# Designing a Minibinder for Dephospho-CoA Kinase

A phenylalanine on a target helix, close to a loop proline, was the most distinctive residue of this site. Nearby lay a strand with a free backbone edge, a glycine-rich loop and a charged patch. The target was dephospho-CoA kinase from a Rhodospirillaceae bacterium, and the binder was an 80-residue miniprotein. All structures and binding effects described here were computed, not measured.

Target sequence: MLIVGLTGSIGMGKTKAANMFRTMGLPVFDSDAFVHELMETNTKVISLIRRVFPGAVNSVGINRRVLGQIVFKNRDALQNLEAILHPLVRMRQAKFLRSAKLRFSKIAVLDVPLLYESRTDEKCDIVIVMTAPRFIQKQRVMARSGMTEERFCSILMNQLSDQEKRKRADYVVQTGGCIHNTHTALKQIIYEIKYLPSKKWCPGW

Starting binder: DIFPEPENLEELSEKLKKYFEENRPGFDALFDPEENILYAFPIAYPKELEKKNPPVREFRLENKTLEEIYREVLRRVKEL

This is the structural model for those sequences.
């Protein structure tokens, strides 16, 4: 079973690409949605976050806005948060891939915003990076409620650059133009890779 | 001319996008009306092309009038 890593910087159209893969019938795991679920429902995760980031947790649960502000300003804080979450995300990704293999899927997609930063790229057979011209990215991000240029720049500084992601990827896909062209391009990539040897999937992934 | 002269830079950007959507599937050109940069690129490519053929080309159209930018965009598009 071929493992495809899907990634891209904020505002680069990764979510639309993930949905396009779902419409093609491919199993897609949303790593970011799982992280949100963990922070809302997992008592062990909430307890660990309270211990490391006491200001971000109250009687109701994790205040994600406050937690975001803490990690936004501090790389070490972000690394500590990832150390709590990453083992659980990896276990759930492995469970997803096993389920996809049992259903005879030839291709499974991991949708991972921080694919390179978490080194999840090393566990994928093919990496696809979604990209767009900077002005399109900025337009998309600045349209989000509560976004500022300062916050946008800081998010970018805490992640691997778009240029560096493009250099490391197996395929680069532009989302700045027509959405139909993006869909056709992703479909063509899936057609080209479907017969490639699978090297990364194993029961102990 | 592949489309009529626009009333402003934002309209130039929109008309250019529409032209490539209709006439050149799998390739695009986009105009940034704030920085006056014309981008031209294939929609998707393998990483081997990243270094051999610059997959995204940038043309800076600074210090020009709307008409000058429009004519330069038309000229560059004909070369693509």
């Amino acid at each position: 079973m071929l493992i495809v890593g899907l990634t891209g910087s904020i505002g680069m159209g990764k979510t639309k690409a993930a949905n396009m893969f779902r419409t093609m019938g491919l199993p897609v795991f949303d790593s970011d949605a799982f992280v949100h679920e963990l922070m809302e429902t997992n008592t062990k995760v909430i307890s660990l976050i309270r211990r490391v980031f006491p200001g971000a947790v109250n009687s109701v649960g994790i205040n994600r806005r406050v937690l975001g502000q803490i990690v936004f300003k501090n790389r070490d804080a972000l690394q500590n948060l990832e150390a709590i979450l990453h083992p659980l995300v990896r276990m759930r990704q492995a469970k997803f891939l096993r389920s996809a293999k049992l259903r005879f899927s030839k291709i499974a997609v991991l949708d991972v915003p921080l694919l390179y930063e978490s080194r999840t790229d090393e566990k994928c057979d093919i990496v696809i990076v979604m990209t767009a011209p900077r002005f399109i990215q900025k337009q998309r991000v600045m349209a989000r409620s509560g976004m500022t240029e300062e916050r946008f720049c800081s998010i970018l500084m805490n992640q691997l650059s778009d240029q560096e992601k493009r250099k490391r990827a197996d395929y680069v896909v532009q989302t700045g133009g027509c959405i139909h062209n993006t869909h056709t391009a992703l479909k063509q990539i899936i057609y080209e890779i479907k017969y490639l040897p699978s090297k990364k999937w194993c029961p102990g992934w | 001319d592949i489309f009529p002269e626009p009333e402003n830079l934002e309209e130039l950007s929109e008309k250019l996008k529409k032209y490539f959507e209709e006439n050149r599937p799998g390739f695009d050109a986009l105009f940034d009306p704030e920085e006056n940069i014309l981008y031209a690129f294939p929609i998707a490519y393998p990483k081997e092309l990243e270094k051999k053929n610059p997959p995204v080309r940038e043309f800076r159209l600074e210090n020009k009038t709307l008409e000058e930018i429009y004519r330069e965009v038309l000229r560059r598009v004909k070369e693509l």

Below, residues numbered up to 80 are the binder's, and higher numbers are the target's. In the starting model, binder Ile43, Tyr45 and Lys47 made backbone hydrogen bonds with target Gln174, Val172 and Asp170, respectively. Leu30 and Tyr39 covered the target's Pro133 and Phe135, Asp28 reached the loop at Cys178, and Glu50 paired with Arg166. Each step mutated the template, meaning the best design so far, and was judged against it.

## The binder's helices and the charged patch

Step 1 made R76W in helix 3, where the arginine had no lasting contact with the target. The mutant was predicted to come out ahead, and it became the template. Trp76 made no lasting contact either, while Glu21 lost its packing on Cys178, and Tyr39 and Phe41 lost theirs on Pro133. The contacts did not explain the gain.

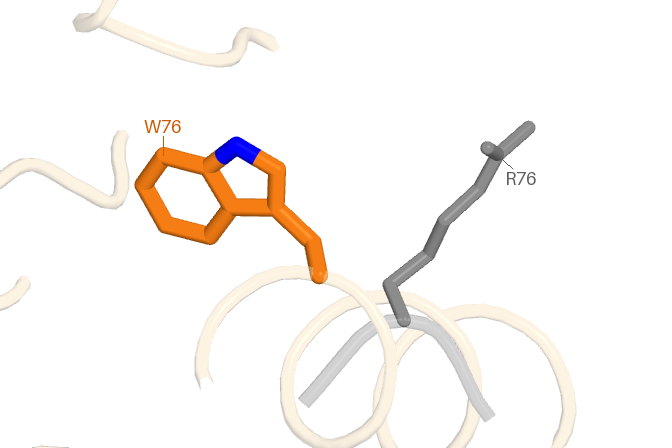
R76W, with the old binder laid onto the new pose, the old side chain gray and the new one orange; target residues, blue in close-ups, are too distant to appear. The close-ups each come from a single predicted structure, whose polar contacts are dashed; the text counts only contacts that most of the models share.

Step 2 combined F31I+E50D. Phe31 in strand 1 had grazed Phe135, while Glu50 in helix 2 lay against Arg166 and Lys167 and formed a salt bridge with the arginine. The model suggested far lower affinity and could not place the binder reliably. The shorter aspartate may have strained the salt bridge, or losing the aromatic ring may have loosened the fold; the two were not separated.

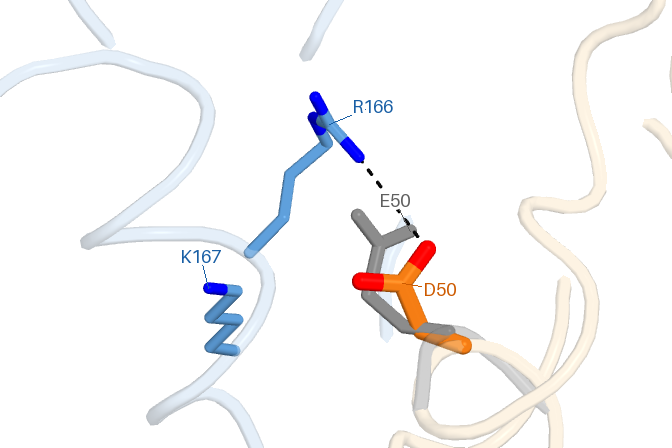
E50D beside target Arg166 and Lys167.

Step 3, L74V, shortened a helix 3 leucine that had no persistent target contact. Predicted binding worsened sharply, and no dependable complex emerged. Valine is smaller and less suited to helices, so the damage may have been to the binder's own fold.

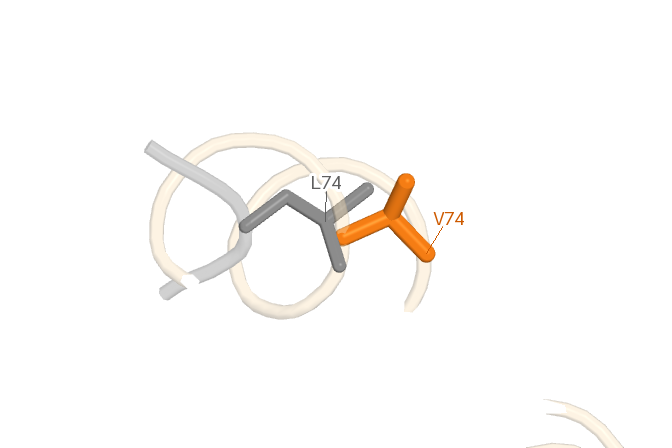
L74V, with no target residue near enough to draw.

## The glycine-rich loop and the strand edge

Step 4, D28L, replaced the strand 1 aspartate that hydrogen-bonded to the backbone of Cys178. The change hurt computed binding. Leu28 only brushed Gly177 and Asn181, although Phe41 regained its packing on Pro133. Leucine's side chain cannot accept a hydrogen bond, which probably left the loop backbone without a partner.

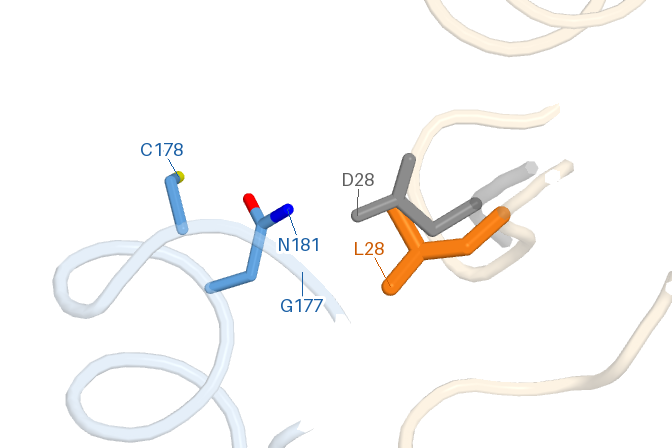
D28L near target Gly177, Cys178 and Asn181.

Step 5, I43V, trimmed a loop residue that bonded backbone to backbone with Gln174 and rested on Asn181. The predicted consequence was a gain, and I43V joined R76W in the template. Val43 kept both contacts and added Ala185. Elsewhere, Asp28 gained a hydrogen bond to Asn181, Leu30 reached Gly177, and Tyr39 returned to Pro133. The smaller side chain may have let the binder settle closer.

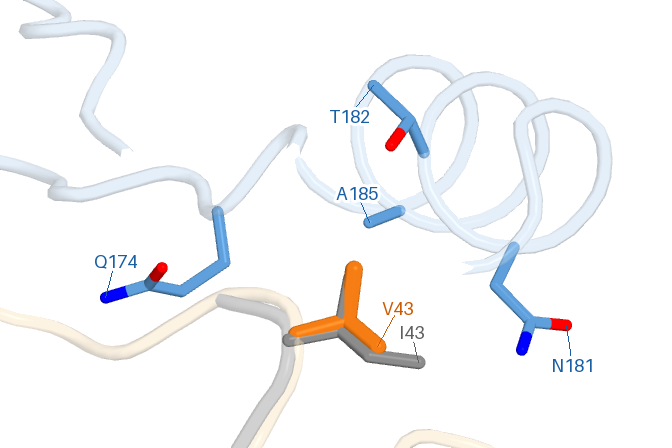
I43V among target Gln174, Asn181, Thr182 and Ala185.

Step 6 made Y45I+P46L in strand 3. Tyr45 had packed against Val172 and paired with its backbone, while Pro46 lightly touched Asp170 and Tyr171. The pair was expected to fall far behind the template, and its position on the target was uncertain. Either the lost ring or the lost proline rigidity could have disturbed the strand pairing.

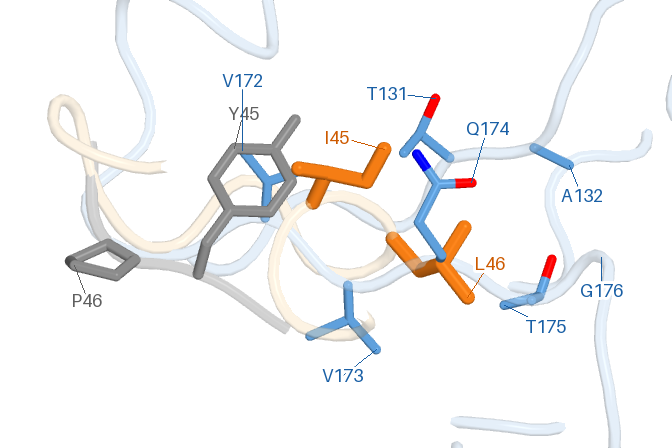
Y45I+P46L laid onto the earlier design's pose, near target Val172, Val173 and Gln174.

Step 7 combined D28P+F41R. Asp28 had hydrogen-bonded to Cys178 and Asn181, and Phe41 in strand 2 leaned on Gln174. The model suggested much lower affinity and gave no trustworthy arrangement of the complex. Proline could not replace the aspartate's hydrogen bonds, and arginine put a charge where a ring had packed, so either might have been responsible.

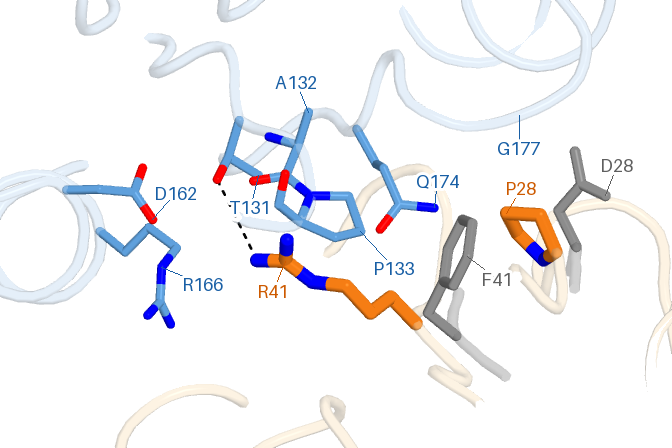
D28P+F41R with target residues including Pro133, Arg166, Gln174 and Gly177.

## The periphery of the interface

Step 8, E5Y, changed a loop glutamate with no regular target partner. Predicted binding held, and the template was retained. Tyr5 found no partner either, which probably explained the indifference.

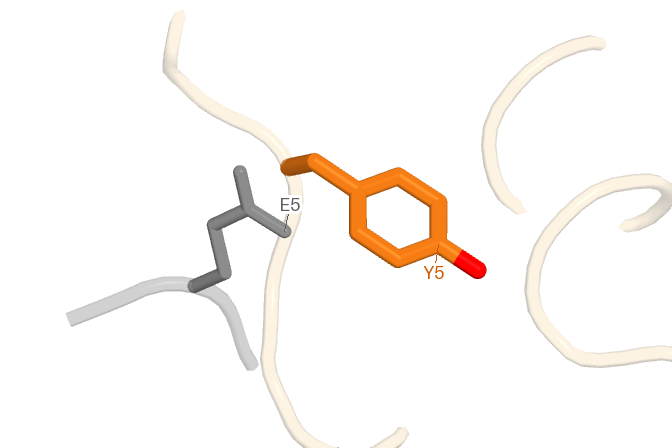
E5Y, with the old binder laid onto the new pose and no target residue in range.

Step 9, E21K, reversed a charge in helix 1, at a position that no longer made sustained target contact. The change was neutral in the model and was not kept. Lys21 also stayed clear of the target, and Leu30 lost its contact with Gly177 at no evident cost.

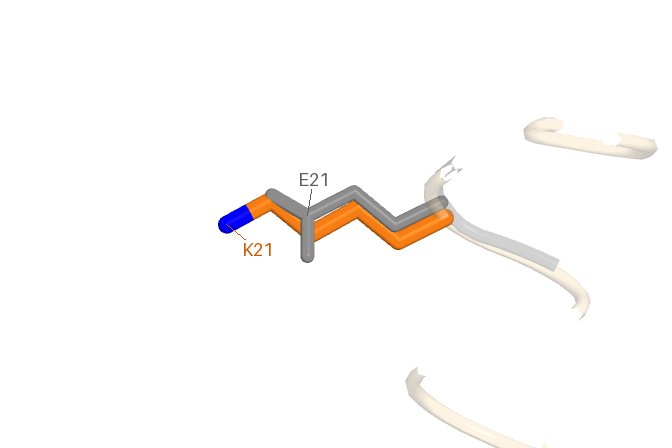
E21K, with no target residue close enough to show.

Step 10, V56L, lengthened a strand 4 valine that skimmed Gln174. It made no appreciable difference to predicted binding and was not carried forward. Leu56 packed against Pro133, perhaps adding little because Leu30 and Tyr39 already covered that proline.

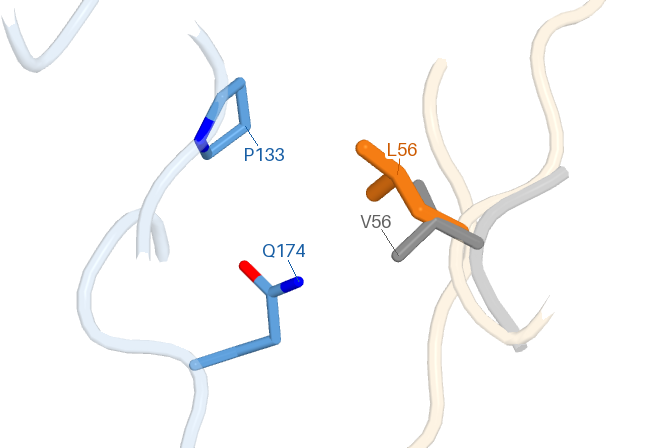
V56L beside target Pro133 and Gln174.

## The Pro133–Phe135 patch and its neighbours

Step 11, Y39K, replaced the strand 2 tyrosine lying across Pro133 and Phe135. The mutant was predicted to trail the template by a wide margin. Lys39 only grazed Pro133, and Leu30 left Gly177, although Asp28 now packed on that glycine and binder Pro33 met Phe135. A flexible, charged chain was probably a poor substitute for a flat ring on this nonpolar surface.

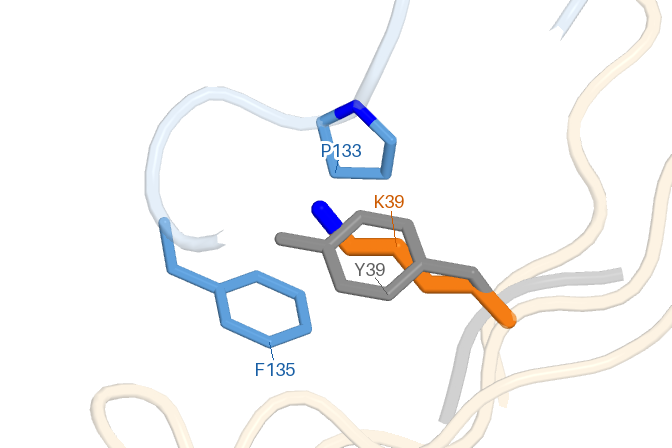
Y39K facing target Pro133 and Phe135.

Step 12, L30Y, enlarged the strand 1 leucine nestled against Pro133, Gly176 and Gly177. The model put affinity far lower than before. Tyr30 lay against Phe135 and Ile136 instead, suggesting that the ring did not fit where leucine had approached the glycine backbone.

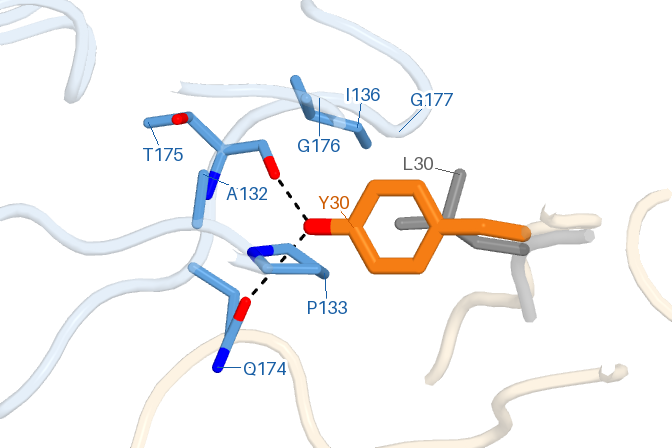
L30Y among target residues including Pro133, Ile136, Gly176 and Gly177.

Step 13, A44N, altered a strand 3 alanine in light contact with Val172, Val173, Ala185 and Ile189. Computed binding worsened greatly, with no reliable placement of the binder. This hydrophobic recess probably offered a larger, polar amide neither room nor hydrogen-bond partners.

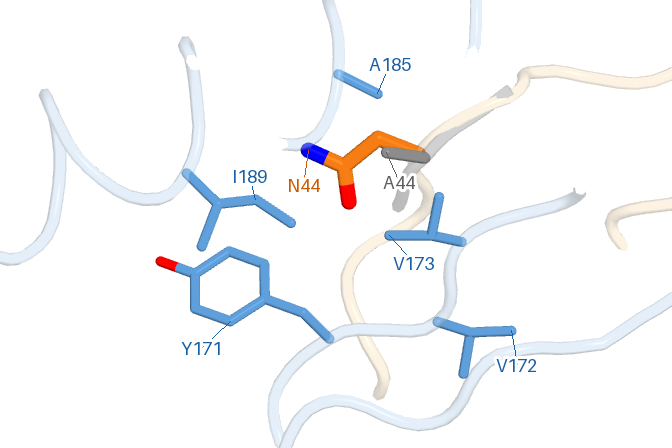
A44N near target Tyr171, Val172, Val173, Ala185 and Ile189.

Step 14, D28Y, put a ring in place of the aspartate bonded to Cys178 and Asn181. The change badly hurt predicted binding. Tyr28 rested on Gly177 without either bond, Leu30 shifted from Gly177 to Ile136, and Val43 lost Ala185. As with leucine here, the missing hydrogen bonding was a likely cost, and the extra bulk may also have displaced the binder.

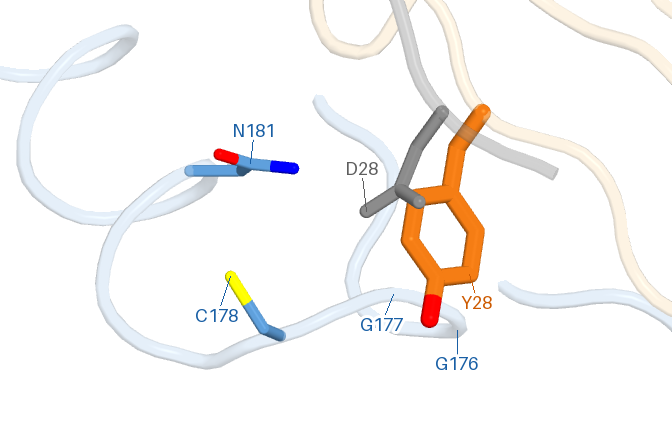
D28Y beside target Gly176, Gly177, Cys178 and Asn181.

Step 15, L30M, exchanged the leucine on Pro133, Gly176 and Gly177 for a longer, unbranched chain. The modelled consequence was a loss, though smaller than with tyrosine. Met30 kept those contacts and added Ile136, and Lys47 gained a salt bridge with Asp170. Contacts alone did not explain the loss; flexible methionine may have fitted less snugly.

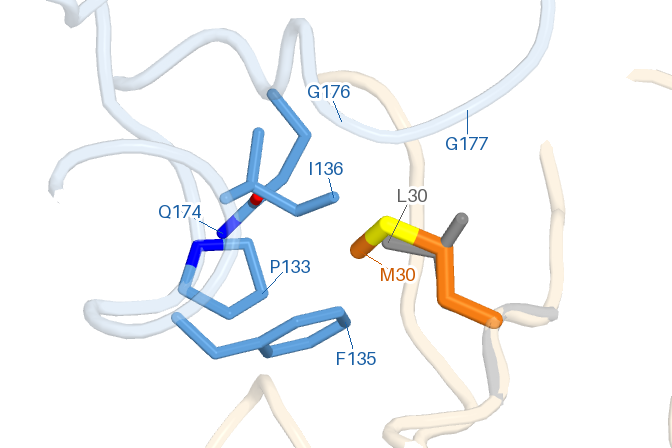
L30M with target residues including Pro133, Ile136, Gly176 and Gly177.

Step 16 combined F27L+L30K in strand 1. Phe27 had brushed Asn181, while Leu30 sat against Pro133 and the glycines. The pair was expected to come out far behind the template. Leu27 still brushed Asn181, but Lys30 moved to Phe135 and Ile136. Asp28 and Phe41 gained packing on the glycine-rich loop, and Val43 lost Ala185. The resemblance to L30Y pointed to position 30, although F27L could have contributed.

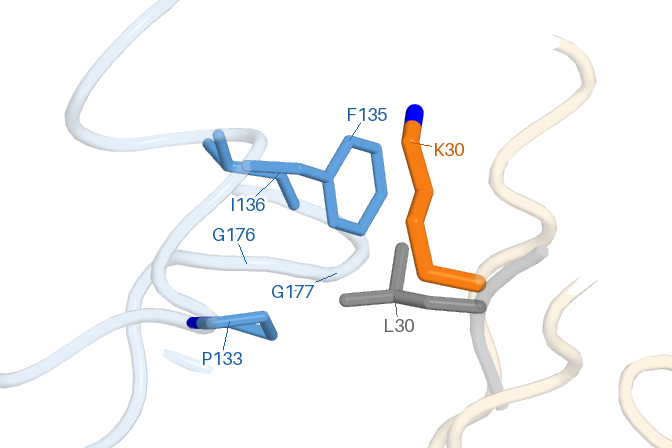
L30K near target Pro133, Phe135, Ile136, Gly176 and Gly177.

Step 17 combined P42L+T65S. Pro42 in strand 2 had only glancing contact with Gln174, and Thr65, in a loop, had no stable target contact. The model suggested higher affinity, and both mutations entered the template. Leu42 still only grazed Gln174, and Ser65 stayed off the target. Elsewhere, Asp28 packed on Gly177 and Lys47 formed a salt bridge with Asp170, while Glu50 left Lys167. Removing the proline may have relaxed the backbone beside Val43, but neither mutation was tested alone.

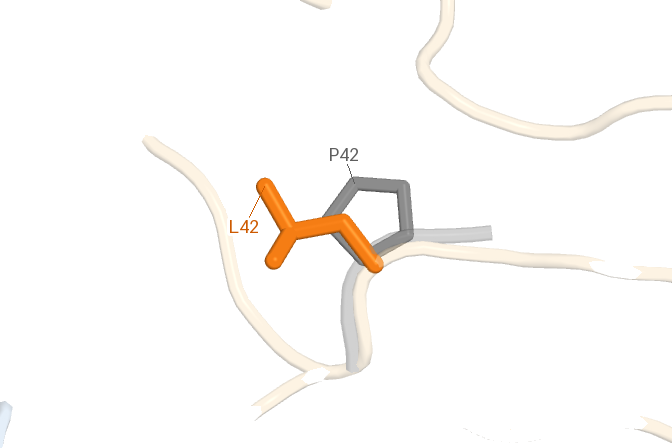
P42L, with no target residue close enough to be drawn.

## The interface as a whole

The best design carried P42L+I43V+T65S+R76W. It was predicted to bind far better than the starting binder, and its interface was modelled with confidence.

Final binder: DIFPEPENLEELSEKLKKYFEENRPGFDALFDPEENILYAFLVAYPKELEKKNPPVREFRLENKSLEEIYREVLRWVKEL

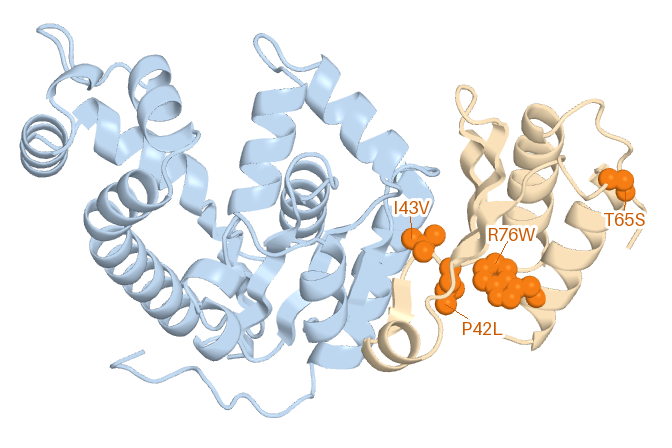
The final complex, with the target pale blue, the binder pale orange and side chains that differ from the start as orange spheres.

The predictions favored a binder whose backbone paired with the target's strand edge, through Val43 to Gln174, Tyr45 to Val172 and Lys47 to Asp170. Compact nonpolar side chains suited this stretch, with valine preferred to isoleucine at 43 and alanine to asparagine at 44. At one end, Lys47 and Glu50 complemented the charges of Asp170 and Arg166, and at the other Phe41 packed on Gln174, although none of these side chains was tested alone.

Around Pro133, Phe135 and the glycine-rich loop, the predictions favored an aromatic ring at 39, leucine at 30 and a short hydrogen-bond acceptor, aspartate, at 28. They disfavored lysine on that nonpolar patch, longer or bulkier residues at 30, and hydrophobic or aromatic replacements at 28. Away from the interface, positions 5 and 21 tolerated the mutations tried, whereas leucine at 74 and tryptophan at 76 were preferred for reasons that target contacts did not reveal.